Engineer: The target is a putative bacterial transcriptional regulator of the MerR family.

Target sequence: MRLSSDEYMQISDLAKALHITTRTIRLYEQMGLVEPPKRTEGGIRVYENSDIKRFKFVLKLKALGLSLQEMKELAELYTREQLPEKIMPRLIELLDSHLNNIRKRTAQLQSLEKDIAEYKQKILDYYNLSS

Starting nanobody, numbered sequentially along the chain: EVQLVESGGGLVQPGRSLTLSCAASGFTVRRAYMGWYRQAPGKQRELVAAIIGTFTKYADSVKGRFTISRDNAKNSIYLQMNSLRPEDTALYYCALGDFLDAFTDPNPDFYWGQGTQVTVSS

Predicted starting complex, target first:
Amino acid sequence: MRLSSDEYMQISDLAKALHITTRTIRLYEQMGLVEPPKRTEGGIRVYENSDIKRFKFVLKLKALGLSLQEMKELAELYTREQLPEKIMPRLIELLDSHLNNIRKRTAQLQSLEKDIAEYKQKILDYYNLSS
Amino acid sequence: EVQLVESGGGLVQPGRSLTLSCAASGFTVRRAYMGWYRQAPGKQRELVAAIIGTFTKYADSVKGRFTISRDNAKNSIYLQMNSLRPEDTALYYCALGDFLDAFTDPNPDFYWGQGTQVTVSS
């Protein structure tokens, strides 16, 4: 989603656009994953294109299973460096770590599936012999 | 306001070279995903070359012939097109996006220039 240069979005519209709750938006602001929003003279939060982009990034990292601490590290690095070649190596390193972990968990689940299937077959073989 | 102005297109004979330029304002190209796309009449727009940080990517059809580059001081990117072929004839567009959007959004909302025409014919 992109707003015109003079357009702002309020928290409820942002929550709808991102498919999250306003509570989640406030929580991410409190955690420092995104910068505090600008406010109107009446104190109402308003959001612009840069805010939308940061939320999309943080939500993508969460969907990929990065921890809160990993997301904070990347958010701080993005704010400090703002250079692809400084951010990309760290992001790749974290993604590789998560891929490695997921592959381990998948192998463990496959081993468990095999064990359950073998044990079930033993029980079925015994039951069929007994019946 | 982000603005992109392409230039350098023209009519050239096959085998000749052109350099396209794209000047950006309202966003720092050093921090951006930037790309050259092209669209021939009746065809869909396709990626030609992209640059992000120190990394570059090229369409298979242009590898070895085209080179993308960035000049941070001029806030501009370029496309050096060598050994031009009739099938390179197209309207060439400059695109700019936040580099994180390019990786996180399956349909990134890039800023686009108006395009510069490249025509390769004998």

Analyst: All structures and binding outcomes here are computed, not measured.

Engineer: What happens with T104->E and D109->F in the binder's CDR3?

Analyst: The pair is disfavored by the calculation, so the start remains the reference. T104 rests against target F57 and K60, while D109 forms a salt bridge and a backbone hydrogen bond with target R2. The variant has no reliable placement. Phenylalanine cannot keep that salt bridge, but either replacement could be responsible.

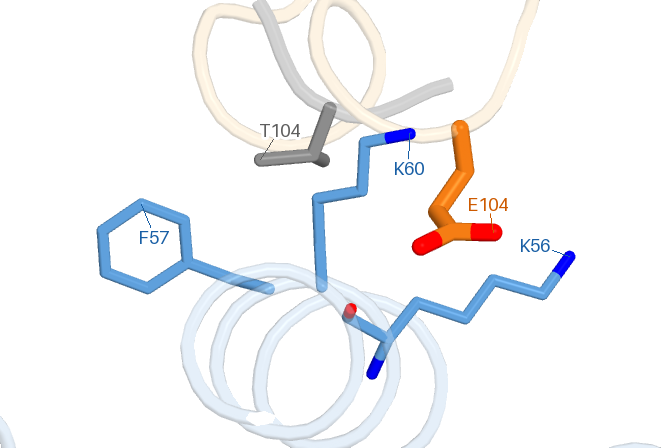
T104->E near target K56, F57 and K60, with the old side chain gray, the new one orange and target residues blue. Throughout, dashed lines are the polar contacts of just the one model drawn; the text follows the consensus of the predictions, so the two can differ.

Engineer: And I52->W in CDR2 with F99->I in CDR3?

Analyst: That comes out behind. I52 contacts target P84 and M88, and F99 lies against target Y78, P84 and I87. The new binding geometry is uncertain, so crowding by tryptophan and loss of the aromatic ring are only possible explanations.

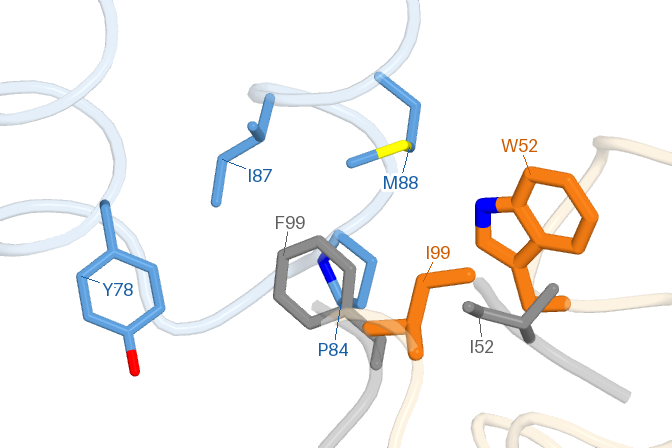
I52->W and F99->I with target Y78, P84, I87 and M88.

Engineer: What about T54->G in CDR2?

Analyst: It is predicted to be advantageous and becomes the reference. Threonine touches target E85, whereas glycine makes no lasting contact, and binder R31 eases away from target Q82. Lost contacts don't explain a gain; perhaps glycine lets the loop turn more comfortably.

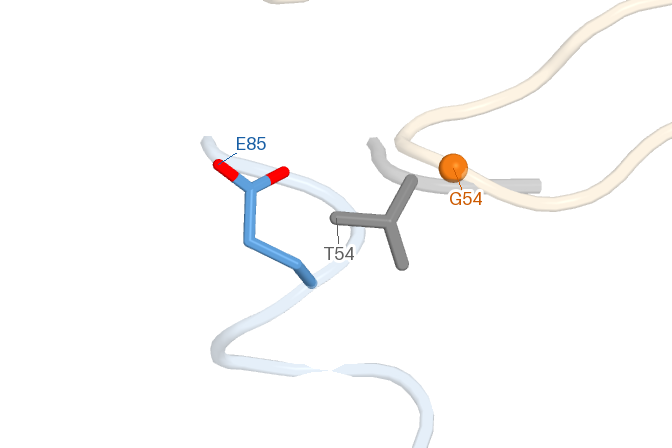
T54->G beside target E85.

Engineer: How do F99->E and L100->V fare in CDR3?

Analyst: They come out far behind, with no dependable pose. Binder F99 and L100 cover target F57, Y78, P84 and I87. A carboxylate and a shorter side chain probably suit this largely nonpolar surface poorly.

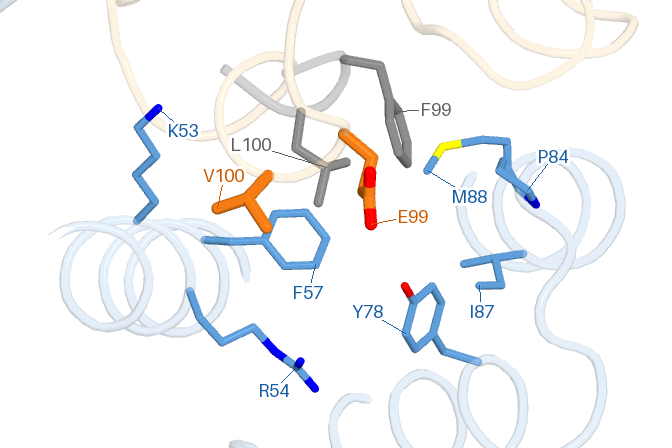
F99->E and L100->V with target F57, Y78, P84 and I87.

Engineer: And R31->G in CDR1?

Analyst: The calculation strongly disfavors it. Arginine only grazes target Q82, L83 and P84, yet with glycine the binder cannot be placed confidently. Such light contacts don't account for so large a loss.

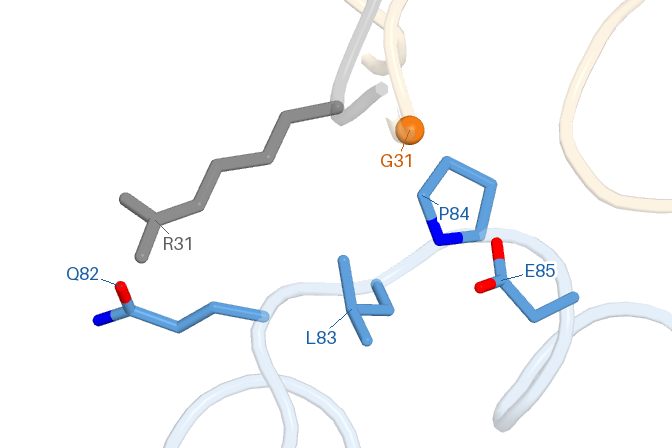
R31->G near target Q82, L83 and P84.

Engineer: What do D98->R and F99->N do in CDR3?

Analyst: They are predicted to be severely damaging. D98 forms a salt bridge with target K53 and a hydrogen bond with target Y78. No convincing pose emerges afterward. Arginine may repel that lysine, while asparagine probably cannot replace F99's nonpolar face.

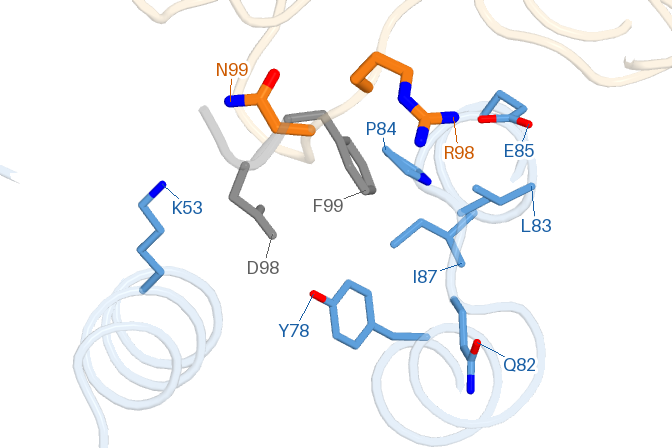
D98->R and F99->N with target K53, Y78, P84 and I87.

Engineer: How about F99->W with L100->I?

Analyst: This variant is favored and becomes the reference. W99 keeps phenylalanine's partners, while I100 retains target F57 and Y78 and also reaches K53, possibly because isoleucine branches nearer the backbone. Binder D101 gains a salt bridge to target K56, although binder F103 leaves target M88 and binder D109 loosens its hold on target R2. This pair alone cannot show which replacement helps.

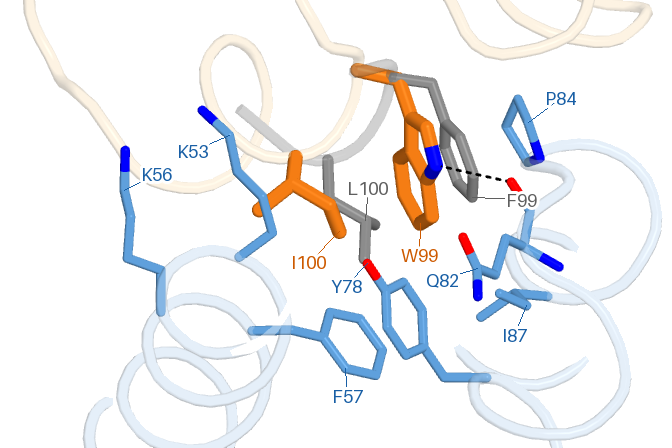
F99->W and L100->I with target K53, F57, Y78, P84 and I87.

Engineer: And R30->S in CDR1 with I100->L?

Analyst: The pair falls behind in the prediction. R30 leans on target L83 and pairs with the charge of target E85; short, neutral serine only skims that region. L100 loses target K53, and binder D101 loses its bridge to target K56, though binder D98 gains one to K53.

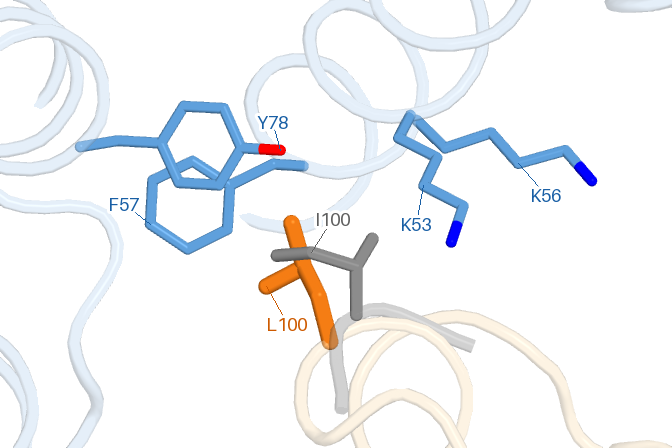
I100->L with target K53, K56, F57 and Y78.

Engineer: What about I100->L alone?

Analyst: It is also disfavored, so I100 stays. Leucine keeps target F57 and Y78 but misses K53. Binder D101 and D105 lose salt bridges to target K56, which the new bridge from binder D98 to target K53 apparently cannot offset. This isolates a preference for isoleucine and leaves the cost of R30->S unknown.

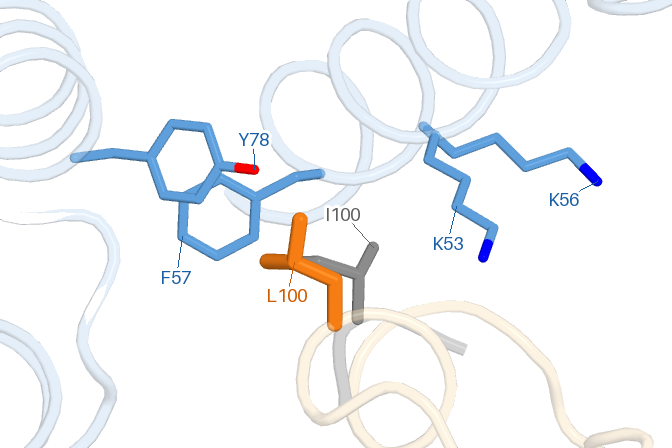
I100->L beside target K53, K56, F57 and Y78.

Engineer: How do G53->N and F55->I fare in CDR2?

Analyst: They come out behind. N53 sits more closely against target P84 and E85 than glycine does, and binder W99 gains target M88. However, I55 gives up the contacts F55 makes with target M88 and I92. Losing that hydrophobic cover may outweigh the gains.

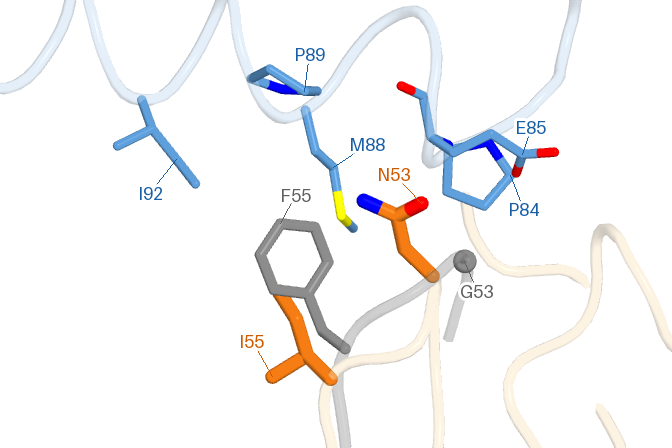
G53->N and F55->I with target P84, E85, M88 and I92.

Engineer: And G54->T?

Analyst: It is predicted to be damaging, so glycine stays. Threonine regains target E85, binder R31 hydrogen-bonds to target Q82, and binder W99 reaches target M88, but binder D101 loses its bridge to target K56. Added contacts need not make a better design.

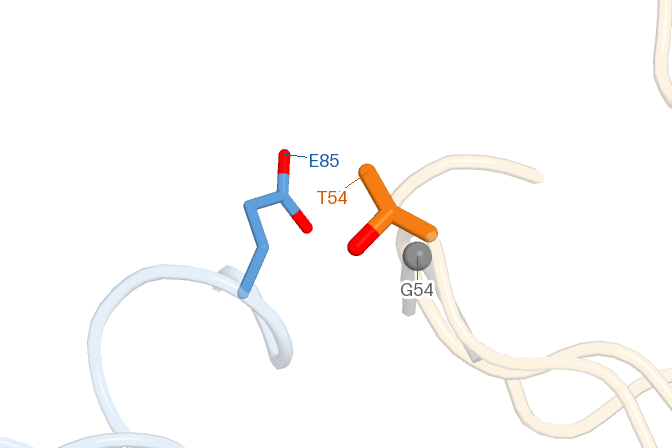
G54->T beside target E85.

Engineer: What happens with W99->F and F103->L in CDR3?

Analyst: They come out ahead and form the new reference. F99 keeps target Y78, P84 and I87 and adds Q82 and L83, while binder R30 settles against target E85. F103 lies against target F57, K60, L61 and L91, a patch leucine merely brushes. The smaller ring at 99 may fit better, but neither replacement is tested alone.

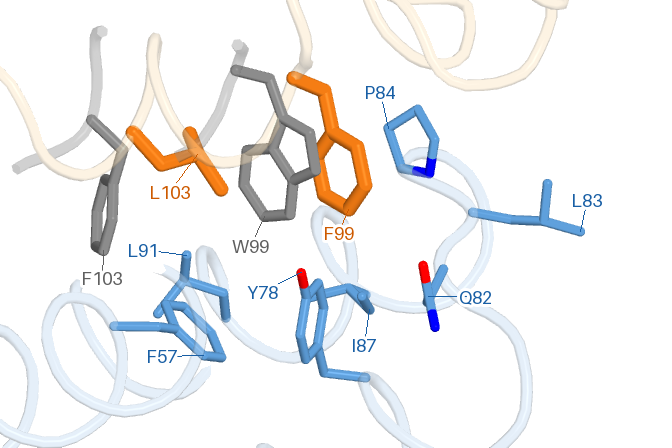
W99->F and F103->L with target F57, Y78, Q82, L83, P84, I87 and L91.

Engineer: And R31->K?

Analyst: It is predicted to be tolerated, with essentially no change, and the reference keeps arginine. Lysine rests on target L83, which arginine touches lightly. Given the glycine result, length or positive charge may matter here.

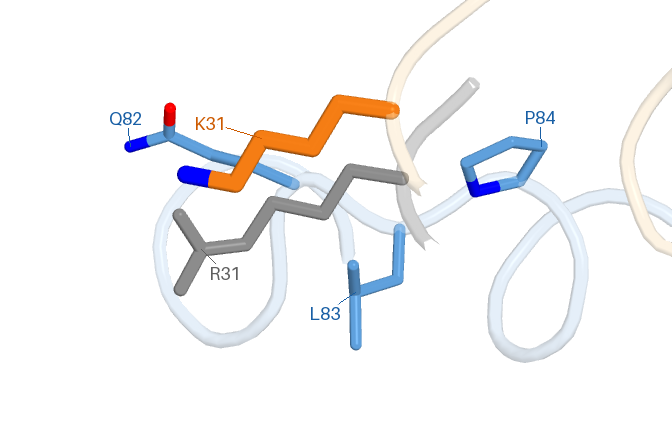
R31->K near target Q82, L83 and P84.

Engineer: What about R31->L with G53->Y?

Analyst: That lands far behind in the prediction. Binder R31 and G53 make only glancing contact with the target stretch from Q82 to E85, and the variant has no trustworthy pose. Either the lost charge or tyrosine's bulk could contribute.

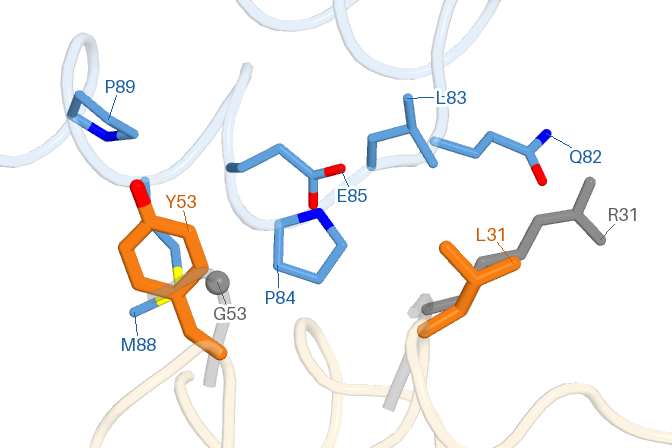
R31->L and G53->Y with target Q82, L83, P84 and E85.

Engineer: How about G53->F with G97->V in CDR2 and CDR3?

Analyst: The calculation favors them, and both enter the reference. F53 spreads over target P84, E85 and P89, where glycine offers almost no surface; aromatic rings often stack well against proline. Binder position 97 has no stable target contact before or after, though valine could shape the loop, so credit stays unassigned. Binder D109 gains a salt bridge to target R2, while binder R30 and I52 lose close packing with target E85 and P84, respectively.

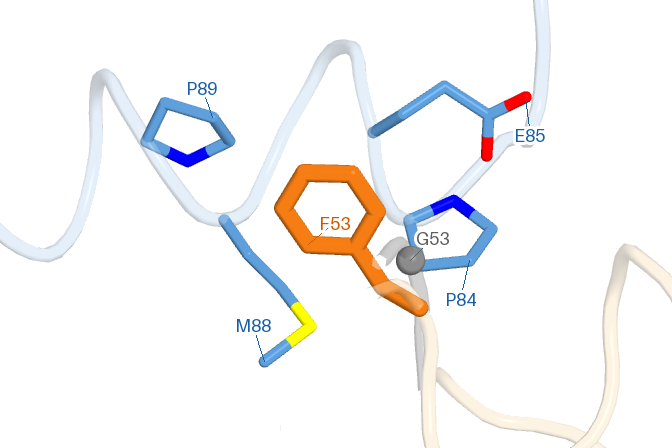
G53->F with target P84, E85, M88 and P89.

Engineer: And R31->S with T104->S?

Analyst: They are strongly disfavored, and the binder's position becomes uncertain. In this reference, R31 contacts target L83 and T104 contacts target K56 and F57. The loss fits a need for a long, basic residue at 31, but threonine's missing methyl may also matter.

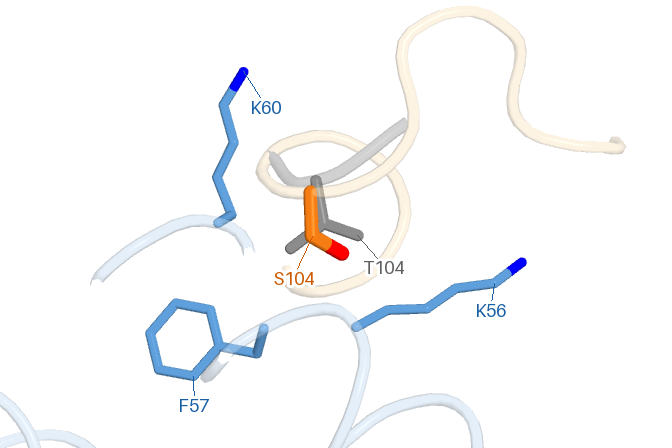
T104->S near target K56, F57 and K60.

Engineer: What do D105->E and Y111->G do in CDR3?

Analyst: They are predicted to be highly damaging, leaving no reliable pose. D105 only skims target K56, whereas Y111 lies against target R2 and hydrogen-bonds to it. Removing tyrosine's side chain is the likelier cause, though it isn't isolated.

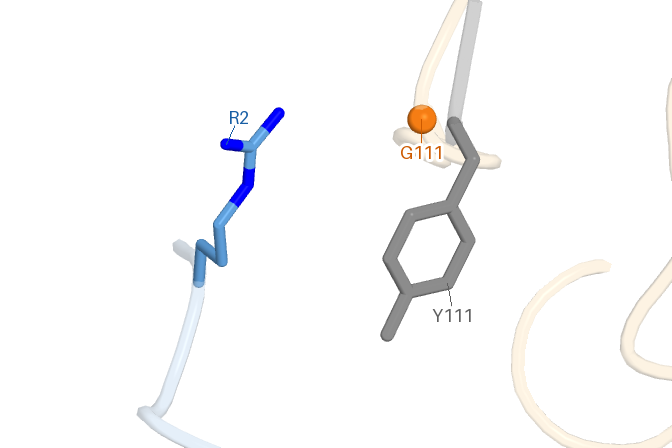
Y111->G beside target R2.

Engineer: Which design is best overall?

Analyst: The one carrying G53->F, T54->G, G97->V, L100->I and F103->L. It comes out far ahead of the start in the prediction, with moderate confidence in its modelled interface.

Its sequence: EVQLVESGGGLVQPGRSLTLSCAASGFTVRRAYMGWYRQAPGKQRELVAAIIFGFTKYADSVKGRFTISRDNAKNSIYLQMNSLRPEDTALYYCALVDFIDALTDPNPDFYWGQGTQVTVSS

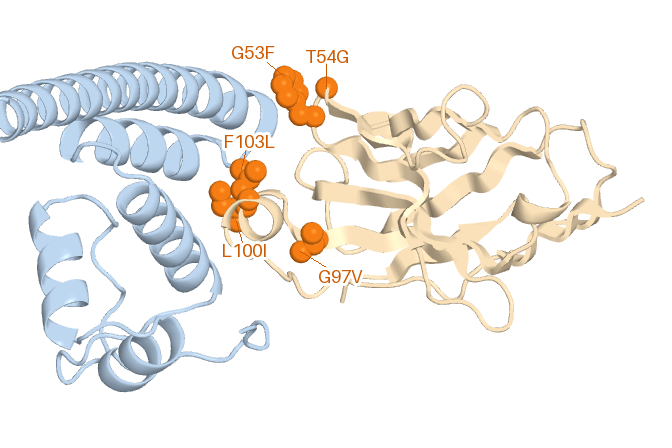
The whole final complex, with the target pale blue, the binder pale orange and side chains that differ from the start as orange spheres.

Engineer: What does this target want from a binder?

Analyst: The predictions favor a hydrophobic center against the target's helices. Binder position 99 suits an aromatic ring against target Y78, P84 and I87, and position 100 prefers isoleucine to leucine beside target K53, F57 and Y78. In CDR2, I52, F53 and F55 cover target P84, M88, P89 and I92, with glycine preferred to threonine at 54. Binder F53, V97 and L103 are supported only as parts of pairs.

Around that center, the favored design matches charges: binder R30 meets target E85, binder D98 and D101 meet target K53, and binder D109, helped by Y111, holds target R2. Binder position 31 appears to need arginine or lysine.

The predictions argue against glycine at 31 and, from paired replacements only, against polar residues at 99, a positive charge at 98, losing the acid at 109, or removing the rings at 55 and 111.